The target was a Trm112 family protein from Nitrosarchaeum sp.

Target sequence: MNKTLIDILACPIDKNHPLELYEIKEKNNVVSEGVLFCPKCSRFYPIIEEIPIMLPDELRNKEQEIEFLTNNKRNLPEKIITMANPWHL

Starting antibody Fv, with heavy (HC) and light (LC) chains each numbered sequentially: VH: EVQLQQSGVELVRAGSSVKMSCKASGYPITDHEINWVKQRPGQGLEWIGYNFPGFSDTTYNEKFKGKTTLTVDKSSNTAYMQLRSLTSEDSAVYFCARKVHGRQPQDDNYWGQGTTLTVSS VL: DIQMTQIPSSLSASLGDRVSISCRASQDVDSFFNWYQQKPDGTIKLLIYFTSNRTSGVPSRFSGSGSGTDYSLTISNLEQEDIATYFCQQESEDLDTFGGGTKLEIK

This is the structural model for those sequences.
């Protein structure tokens, strides 16, 4: 994900802006792994292979995203790992 | 304010076991991981492992598996490290540390004062 | 196992000098790289985390840089209180490894 997108991205559920960006990995100033977090509804949206998964809950893969959180439990704050919507550890 | 207070100097015989403590104050010990580090005299630092009680996660450096046991007592807010089958190579200073990992803000990194262990033959 | 090569093992410098300490990891650690200071009394303090971020209260004369396998700590305008042993650490893959340390002395 290009970091400049944070200036225009809004939560797909409640339209809240700005979203919070939590980088885990980057390559050439592009976020390759991370999280976009909505402070209004506490939803998280993983960034995987440079692509933010900004979809409604019913179109998301819970099993894949739980694995993402498990692999990054030390790399993300508690409000995401144990408390975020639509699911958490 | 956050502090980690470690148990005092230990003098023990080879072949025995020892259990040292790391008492956390200023926060619930379940909220953060506790790392353990070994430093032999005149040598560098060697990571032993961590306990992250909130996730029931205990992870060991392979070198220390079978030698060490890391536990946490939530009611006393205290982390413990037990070393078994002590030899002279176990004589060192042992530190506990509350660490934050990766890119997260690190104003929460705190170290205990160390526990000196001397193993006599 | 990721091995860490830290150089130099000891360093002698004058007050006001600029010094640099280098660490090389045996594989790419994705900037998961920290620097610690151990004072002569044995107390340990995190100086730099994730390659270049100073911990709160660390003077701006301490700076970290690097990427991939190669990382460095620079101390500008060396002061008496900087007498310490410095350790690099990688923390990629949930397995921590420390460098051998650099003992800094003032001549």
């Amino acid at each position: 994900m290009n970091k400049t997108l944070i200036d225009i991205l809004a939560c797909p559920i409640d339209k809240n802006h700005p979203l919070e960006l939590y980088e885990i990995k980057e390559k050439n100033n592009v976020v390759s792994e991370g999280v976009l977090f909505c402070p209004k509804c506490s939803r998280f949206y993983p960034i995987i292979e440079e692509i933010p998964i900004m979809l409604p809950d019913e179109l998301r893969n819970k099993e894949q995203e739980i694995e993402f959180l498990t692999n990054n439990k030390r790399n993300l704050p508690e409000k995401i790992i144990t408390m975020a919507n639509p699911w958490h550890l | 304010e956050v502090q980690l207070q470690q148990s005092g100097v230990e003098l023990v015989r080879a072949g025995s076991s020892v259990k040292m403590s790391c008492k956390a104050s200023g926060y619930p010990i379940t909220d953060h991981e506790i790392n353990w580090v070994k430093q032999r005299p005149g040598q560098g630092l060697e990571w032993i492992g961590y306990n992250f009680p909130g996730f029931s996660d205990t992870t060991y450096n392979e070198k220390f598996k079978g030698k060490t046991t890391l536990t946490v007592d939530k009611s006393s807010n205290t982390a413990y490290m037990q070393l078994r089958s002590l030899t002279s190579e176990d004589s060192a200073v042992y530190f506990c540390a509350r660490k934050v990992h990766g890119r997260q803000p690190q104003d929460d990194n705190y170290w205990g004062q160390g526990t000196t262990l001397t193993v006599s033959s | 196992d990721i091995q860490m090569t830290q150089i130099p093992s000891s360093l002698s410098a004058s007050l006001g000098d600029r010094v640099s300490i280098s660490c090389r990891a045996s594989q790419d650690v994705d900037s998961f790289f920290n620097w610690y200071q151990q004072k002569p009394d044995g107390t340990i303090k995190l100086l730099i985390y994730f390659t270049s971020n100073r911990t709160s209260g660390v003077p701006s004369r301490f700076s970290g840089s690097g990427s991939g396998t190669d990382y460095s700590l620079t101390i500008s305008n060396l002061e008496q209180e900087d007498i310490a042993t410095y350790f690099c650490q990688q923390e990629s893959e949930d397995l921590d490894t420390f460098g051998g340390g650099t003992k800094l002395e003032i001549k």

All structures and effects on binding were derived from computational prediction, and none was measured.

Once HC D57->G and LC D30->E were in the sequence, predicted affinity was lower than for the starting design. HC D57, in CDR-H2, had formed a salt bridge with target K73, while LC D30, in CDR-L1, had only grazed target K25. Glycine cannot pair with lysine, which may have explained the loss, but the candidate could not be placed reliably and the mutations were not tested separately. Both were discarded.

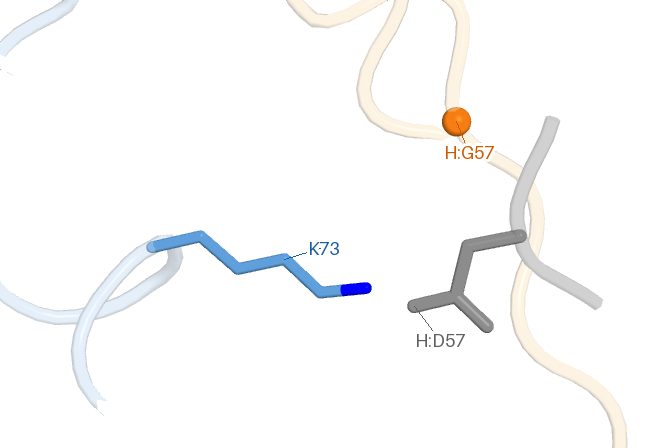
HC D57->G and target K73, with the old side chain in gray, the new in orange and target residues in blue. Dashes in these pictures mark polar contacts in a single prediction; the description keeps to bonds found in a majority of the models.

The binder bearing HC H101->L and LC D94->Q was predicted to hold the target about as well as the starting design. HC H101, in CDR-H3, had rested against target R74 and hydrogen-bonded to target N75. Leucine kept the packing and made a backbone-to-backbone hydrogen bond with R74. In CDR-L3, glutamine gave up the salt bridge from LC D94 to R74, leaving a marginal contact. Either the original polar contacts were dispensable or the changes offset each other. The starting design remained the current lead.

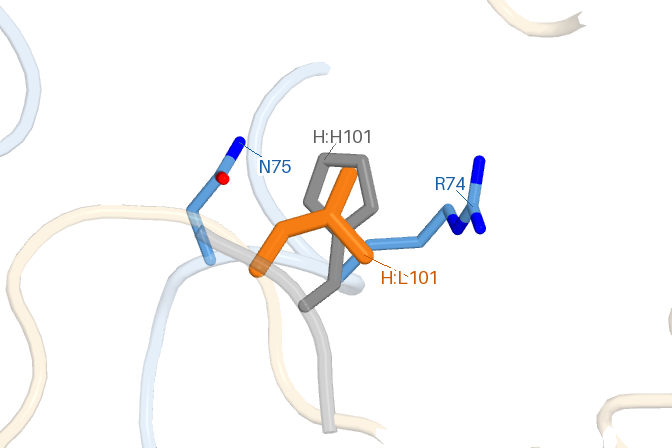
HC H101->L with target R74 and N75.

Binding was assessed for the LC F50->L candidate, which was predicted to bind less strongly than the current lead. The CDR-L2 phenylalanine had made only light contact with target I24, and no dependable pose emerged for leucine. A broad aromatic face may have suited this target strand better, although so faint a contact explained little. LC F50 was retained.

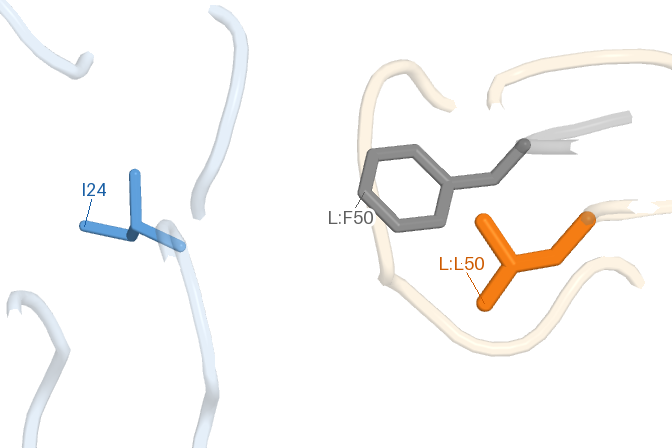
LC F50->L with target I24.

In silico, the affinity of the HC R103->W candidate declined relative to the current lead. This CDR-H3 arginine had lain along target E23 and I24 and formed a salt bridge with E23. The candidate's pose was uncertain, but loss of a positive charge beside an acidic strand was a plausible cause. The mutation was dropped.

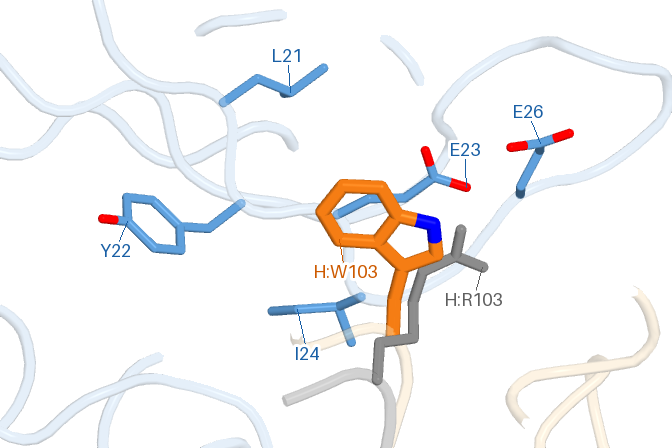
HC R103->W with target L21, Y22, E23, I24 and E26.

In the candidate with HC F52->W and HC F55->L, both in CDR-H2, the modelled interaction was strengthened. HC F52 had made no persistent contact, whereas the larger tryptophan reached target K73 and I81. Leucine at HC 55 kept the contacts with target K73 and L89 but lost those with I81 and T82. Nearby, HC H32 met target E78, and the hydrogen bond from HC H101 moved from target N75 to R74. The indole may have helped by covering the aliphatic stem of K73, though this pair alone could not establish that. The candidate became the current lead.

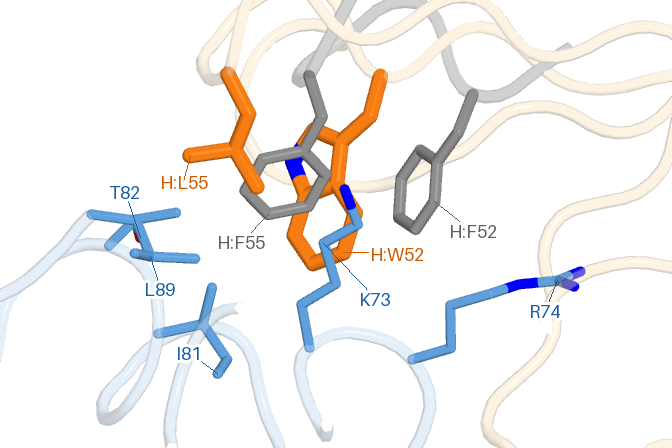
HC F55->L and HC F52->W with target K73, R74, I81, T82 and L89.

HC K99->L and HC Q106->G were tried together, and binding rose according to the model. Neither CDR-H3 position touched the target consistently, before or after. However, HC L55 gained contact with target I81, and HC Q104 formed a hydrogen bond to the backbone of target R74. The effect was presumably indirect, perhaps through a changed loop shape or the removal of a positive charge facing a basic helix. Both mutations were carried forward, their separate contributions unknown.

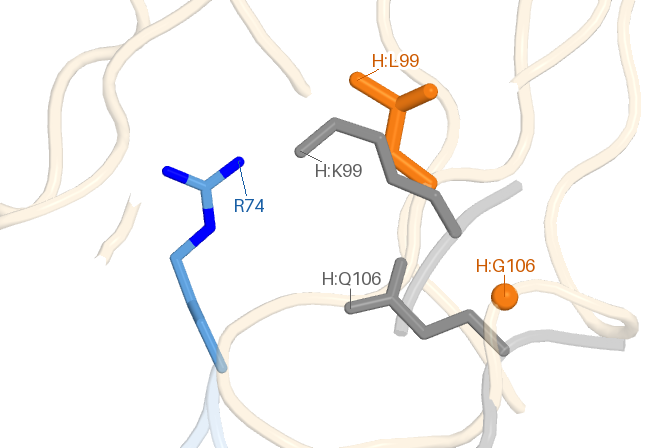
HC K99->L and HC Q106->G with target R74.

With HC D57->S and HC R103->T in the sequence, computed affinity fell below that of the current lead. Serine replaced the salt bridge to target K73 with a hydrogen bond. Threonine bonded to the backbone of target E23 but lacked the arginine's salt bridges to E23 and E26, and HC G102 lost its backbone hydrogen bond to target N75. As with the earlier mutations at these positions, removing complementary charges probably hurt, and neutral hydrogen bonds did not appear to compensate. Neither mutation was kept.

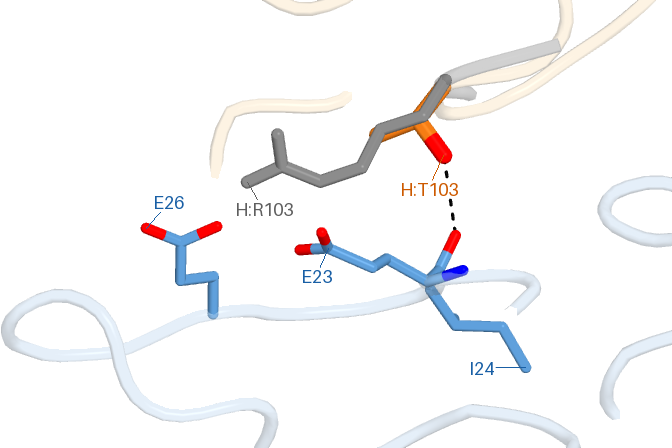
HC R103->T with target E23, I24 and E26.

The binder bearing HC Y50->K and HC R98->P was predicted to adhere far more weakly than the current lead. HC Y50, in CDR-H2, had packed against target R74, while HC R98, at the base of CDR-H3, had no lasting target contact. No reliable complex was obtained. Lysine could have repelled R74, and proline could have distorted the loop, but these possibilities were not resolved. The pair was rejected.

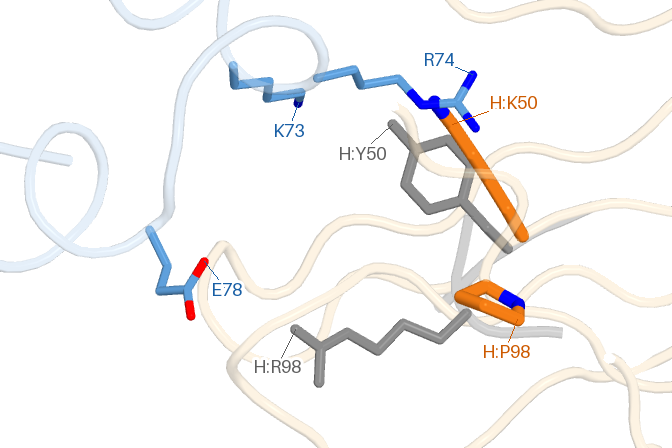
HC Y50->K and HC R98->P, laid onto the earlier design's pose, with target K73, R74 and E78.

When HC Y50->S was assessed alone, the candidate was predicted to bind less strongly than the current lead. Serine no longer maintained the contact with target R74. This isolated the value of the tyrosine, whose ring probably offered a flat surface for the arginine side chain. HC Y50 stayed.

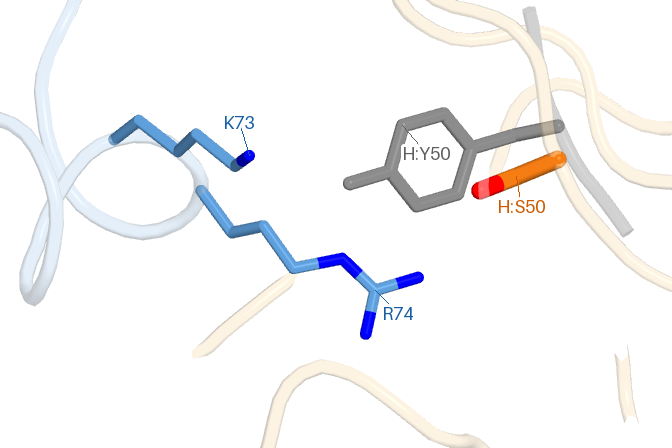
HC Y50->S with target K73 and R74.

In silico, the HC Y50->I and HC G102->A candidate lost affinity relative to the current lead. Isoleucine only brushed target R74. Alanine, in CDR-H3, retained a backbone hydrogen bond with target N75 and added packing against Y22 and I24. The pose shifted, bringing the HC D31 backbone into hydrogen bonds with target E78 and K79, and HC W52 against R74. Meanwhile, R74 lost its salt bridge with HC E33 and hydrogen bond with HC H101, and HC L55 left target I81. The new contacts seemingly did not repay the disruption around R74, and both mutations were set aside.

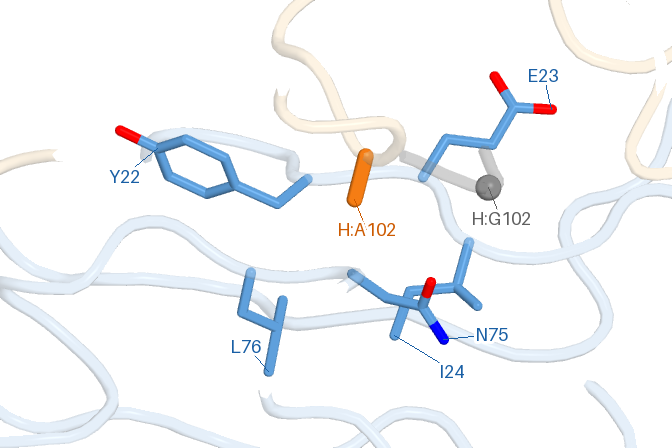
HC G102->A with target Y22, E23, I24, N75 and L76, the old binder laid onto the new pose.

In the LC F32->Q candidate, the predicted interaction with the target was strengthened. This CDR-L1 position remained peripheral, with phenylalanine skimming target I24 and N75, and glutamine I24 and K25. Elsewhere, HC E33, D57 and H101 gained packing against target R74, K73 and N75, respectively. The hydrogen bonds from HC G102 to target N75 and from HC Q104 to R74 disappeared, as did the salt bridge from HC R103 to target E26. A flexible polar residue may have let the helix seat more closely, although these mixed changes gave no clear explanation. The candidate became the current lead.

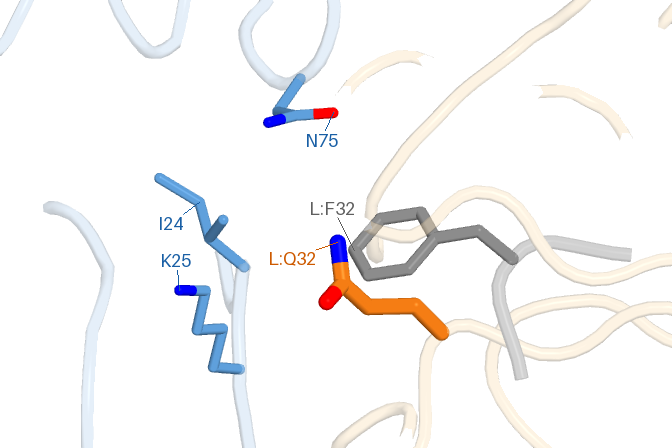
LC F32->Q with target I24, K25 and N75.

The reversion HC L55->F was tried, and modelled binding rose over the current lead. Leucine had by then contacted only target K73, whereas phenylalanine also reached L89. In addition, HC W52 settled against target R74, and LC D94 regained its salt bridge with that residue. The larger ring probably spanned this patch better. The result also suggested that tryptophan had driven the earlier CDR-H2 gain, though the background had since changed. HC F55 was carried forward.

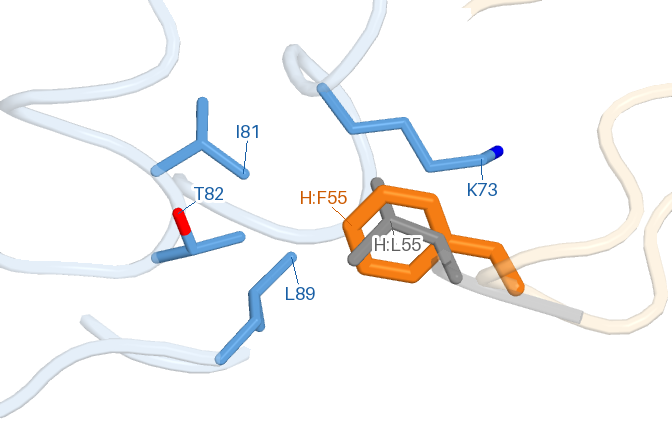
HC L55->F with target K73, I81, T82 and L89.

Once HC H101->P was introduced, expected affinity was far lower than for the current lead. Histidine had hydrogen-bonded to target R74 and packed against R74 and N75, but proline scarcely reached R74. HC N35 also lost its hydrogen bond to R74, and HC R103 lost its packing and backbone hydrogen bond with target E23. Since leucine had been tolerated in an earlier pair, the likely problem was proline's constrained backbone and missing amide hydrogen. The mutation was discarded.

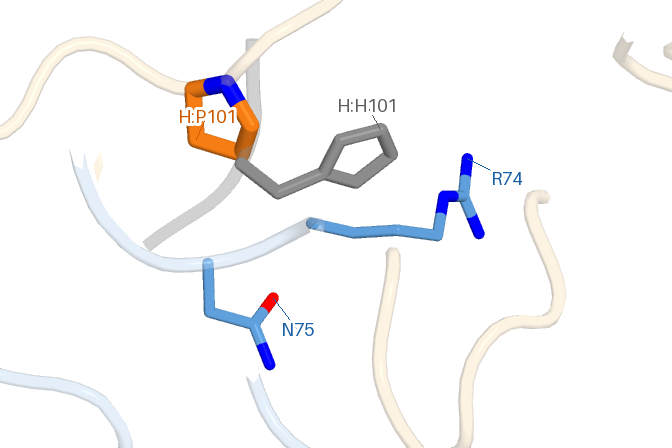
HC H101->P with target R74 and N75.

The binder bearing LC N53->R was predicted to hold the target much less well than the current lead. The CDR-L2 asparagine had made no regular contact, and arginine formed a new salt bridge with target E23. However, HC R103 lost its packing and backbone hydrogen bond with E23, and HC N35 lost its bond to target R74. The added arginine may have competed with HC R103 for the same glutamate. It was not adopted.

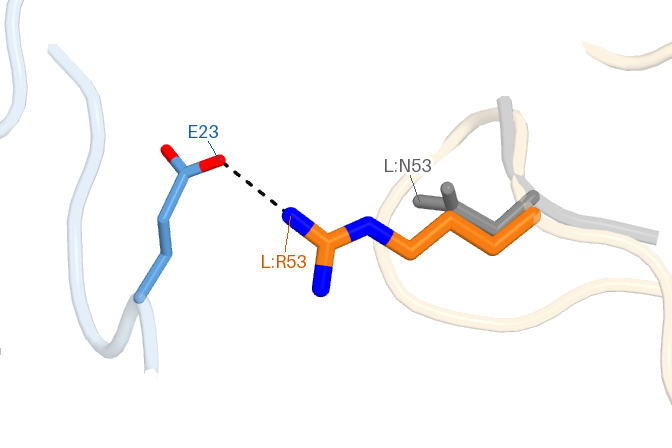
LC N53->R with target E23.

Binding was assessed for HC V100->D combined with LC N53->R, and was predicted to be far weaker than for the current lead. Neither valine nor aspartate at this CDR-H3 position engaged the target steadily. LC R53 again paired with target E23, with the same losses at HC R103 and N35. HC H101 gained a hydrogen bond to target N75, and LC Q32 packed against target I24, but the aspartate evidently offered no rescue. Neither mutation was kept.

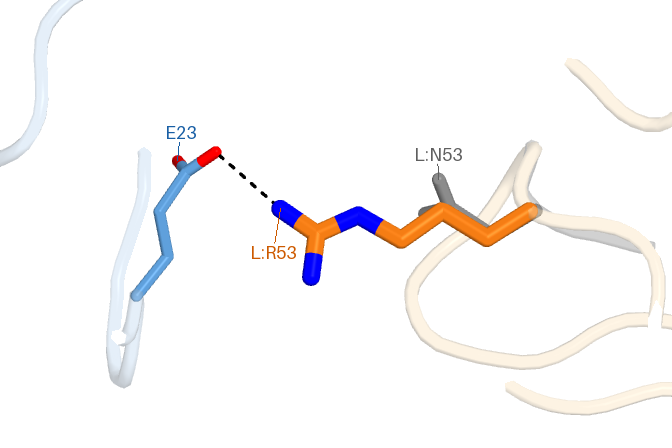
LC N53->R with target E23, in the candidate also carrying HC V100->D.

The best design overall carried HC F52->W, HC K99->L, HC Q106->G and LC F32->Q, with HC F55 restored. It had a confidently modelled interface and was predicted to bind far better than the starting design.

Final sequence: VH: EVQLQQSGVELVRAGSSVKMSCKASGYPITDHEINWVKQRPGQGLEWIGYNWPGFSDTTYNEKFKGKTTLTVDKSSNTAYMQLRSLTSEDSAVYFCARLVHGRQPGDDNYWGQGTTLTVSS VL: DIQMTQIPSSLSASLGDRVSISCRASQDVDSQFNWYQQKPDGTIKLLIYFTSNRTSGVPSRFSGSGSGTDYSLTISNLEQEDIATYFCQQESEDLDTFGGGTKLEIK

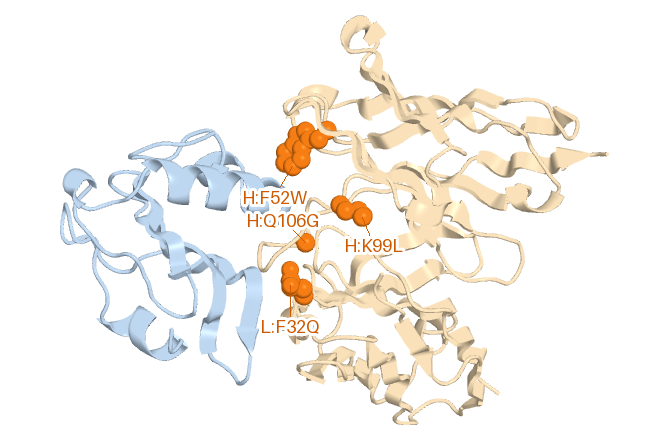
The final complex, with the target in pale blue, the binder in pale orange and side chains differing from the start as orange spheres.

Overall, the predictions favored aromatic and acidic side chains around the target's basic helix. Target R74 was central, lying against HC Y50, W52 and H101, forming salt bridges with HC E33, LC D94 and LC D96, and hydrogen-bonding to HC N35 and H101. Target K73 was served by the rings of HC W52 and F55 and the charge of HC D57, with HC F55 extending to target L89. Along the target strand from E23 to K27, the predictions favored arginine at HC 103, paired with E23, and phenylalanine at LC 50, which in the final model lay across E23 to E26. At the periphery, they favored glutamine at LC 32 and the combination of leucine at HC 99 with glycine at HC 106.

The predictions disfavored replacing the rings at HC 50, HC 55 or LC 50 with smaller side chains, removing the charge at HC 103, placing proline at HC 101, and adding an arginine at LC 53 beside the already paired target E23. New contacts did not pay when they came at the expense of the network around target R74 and E23.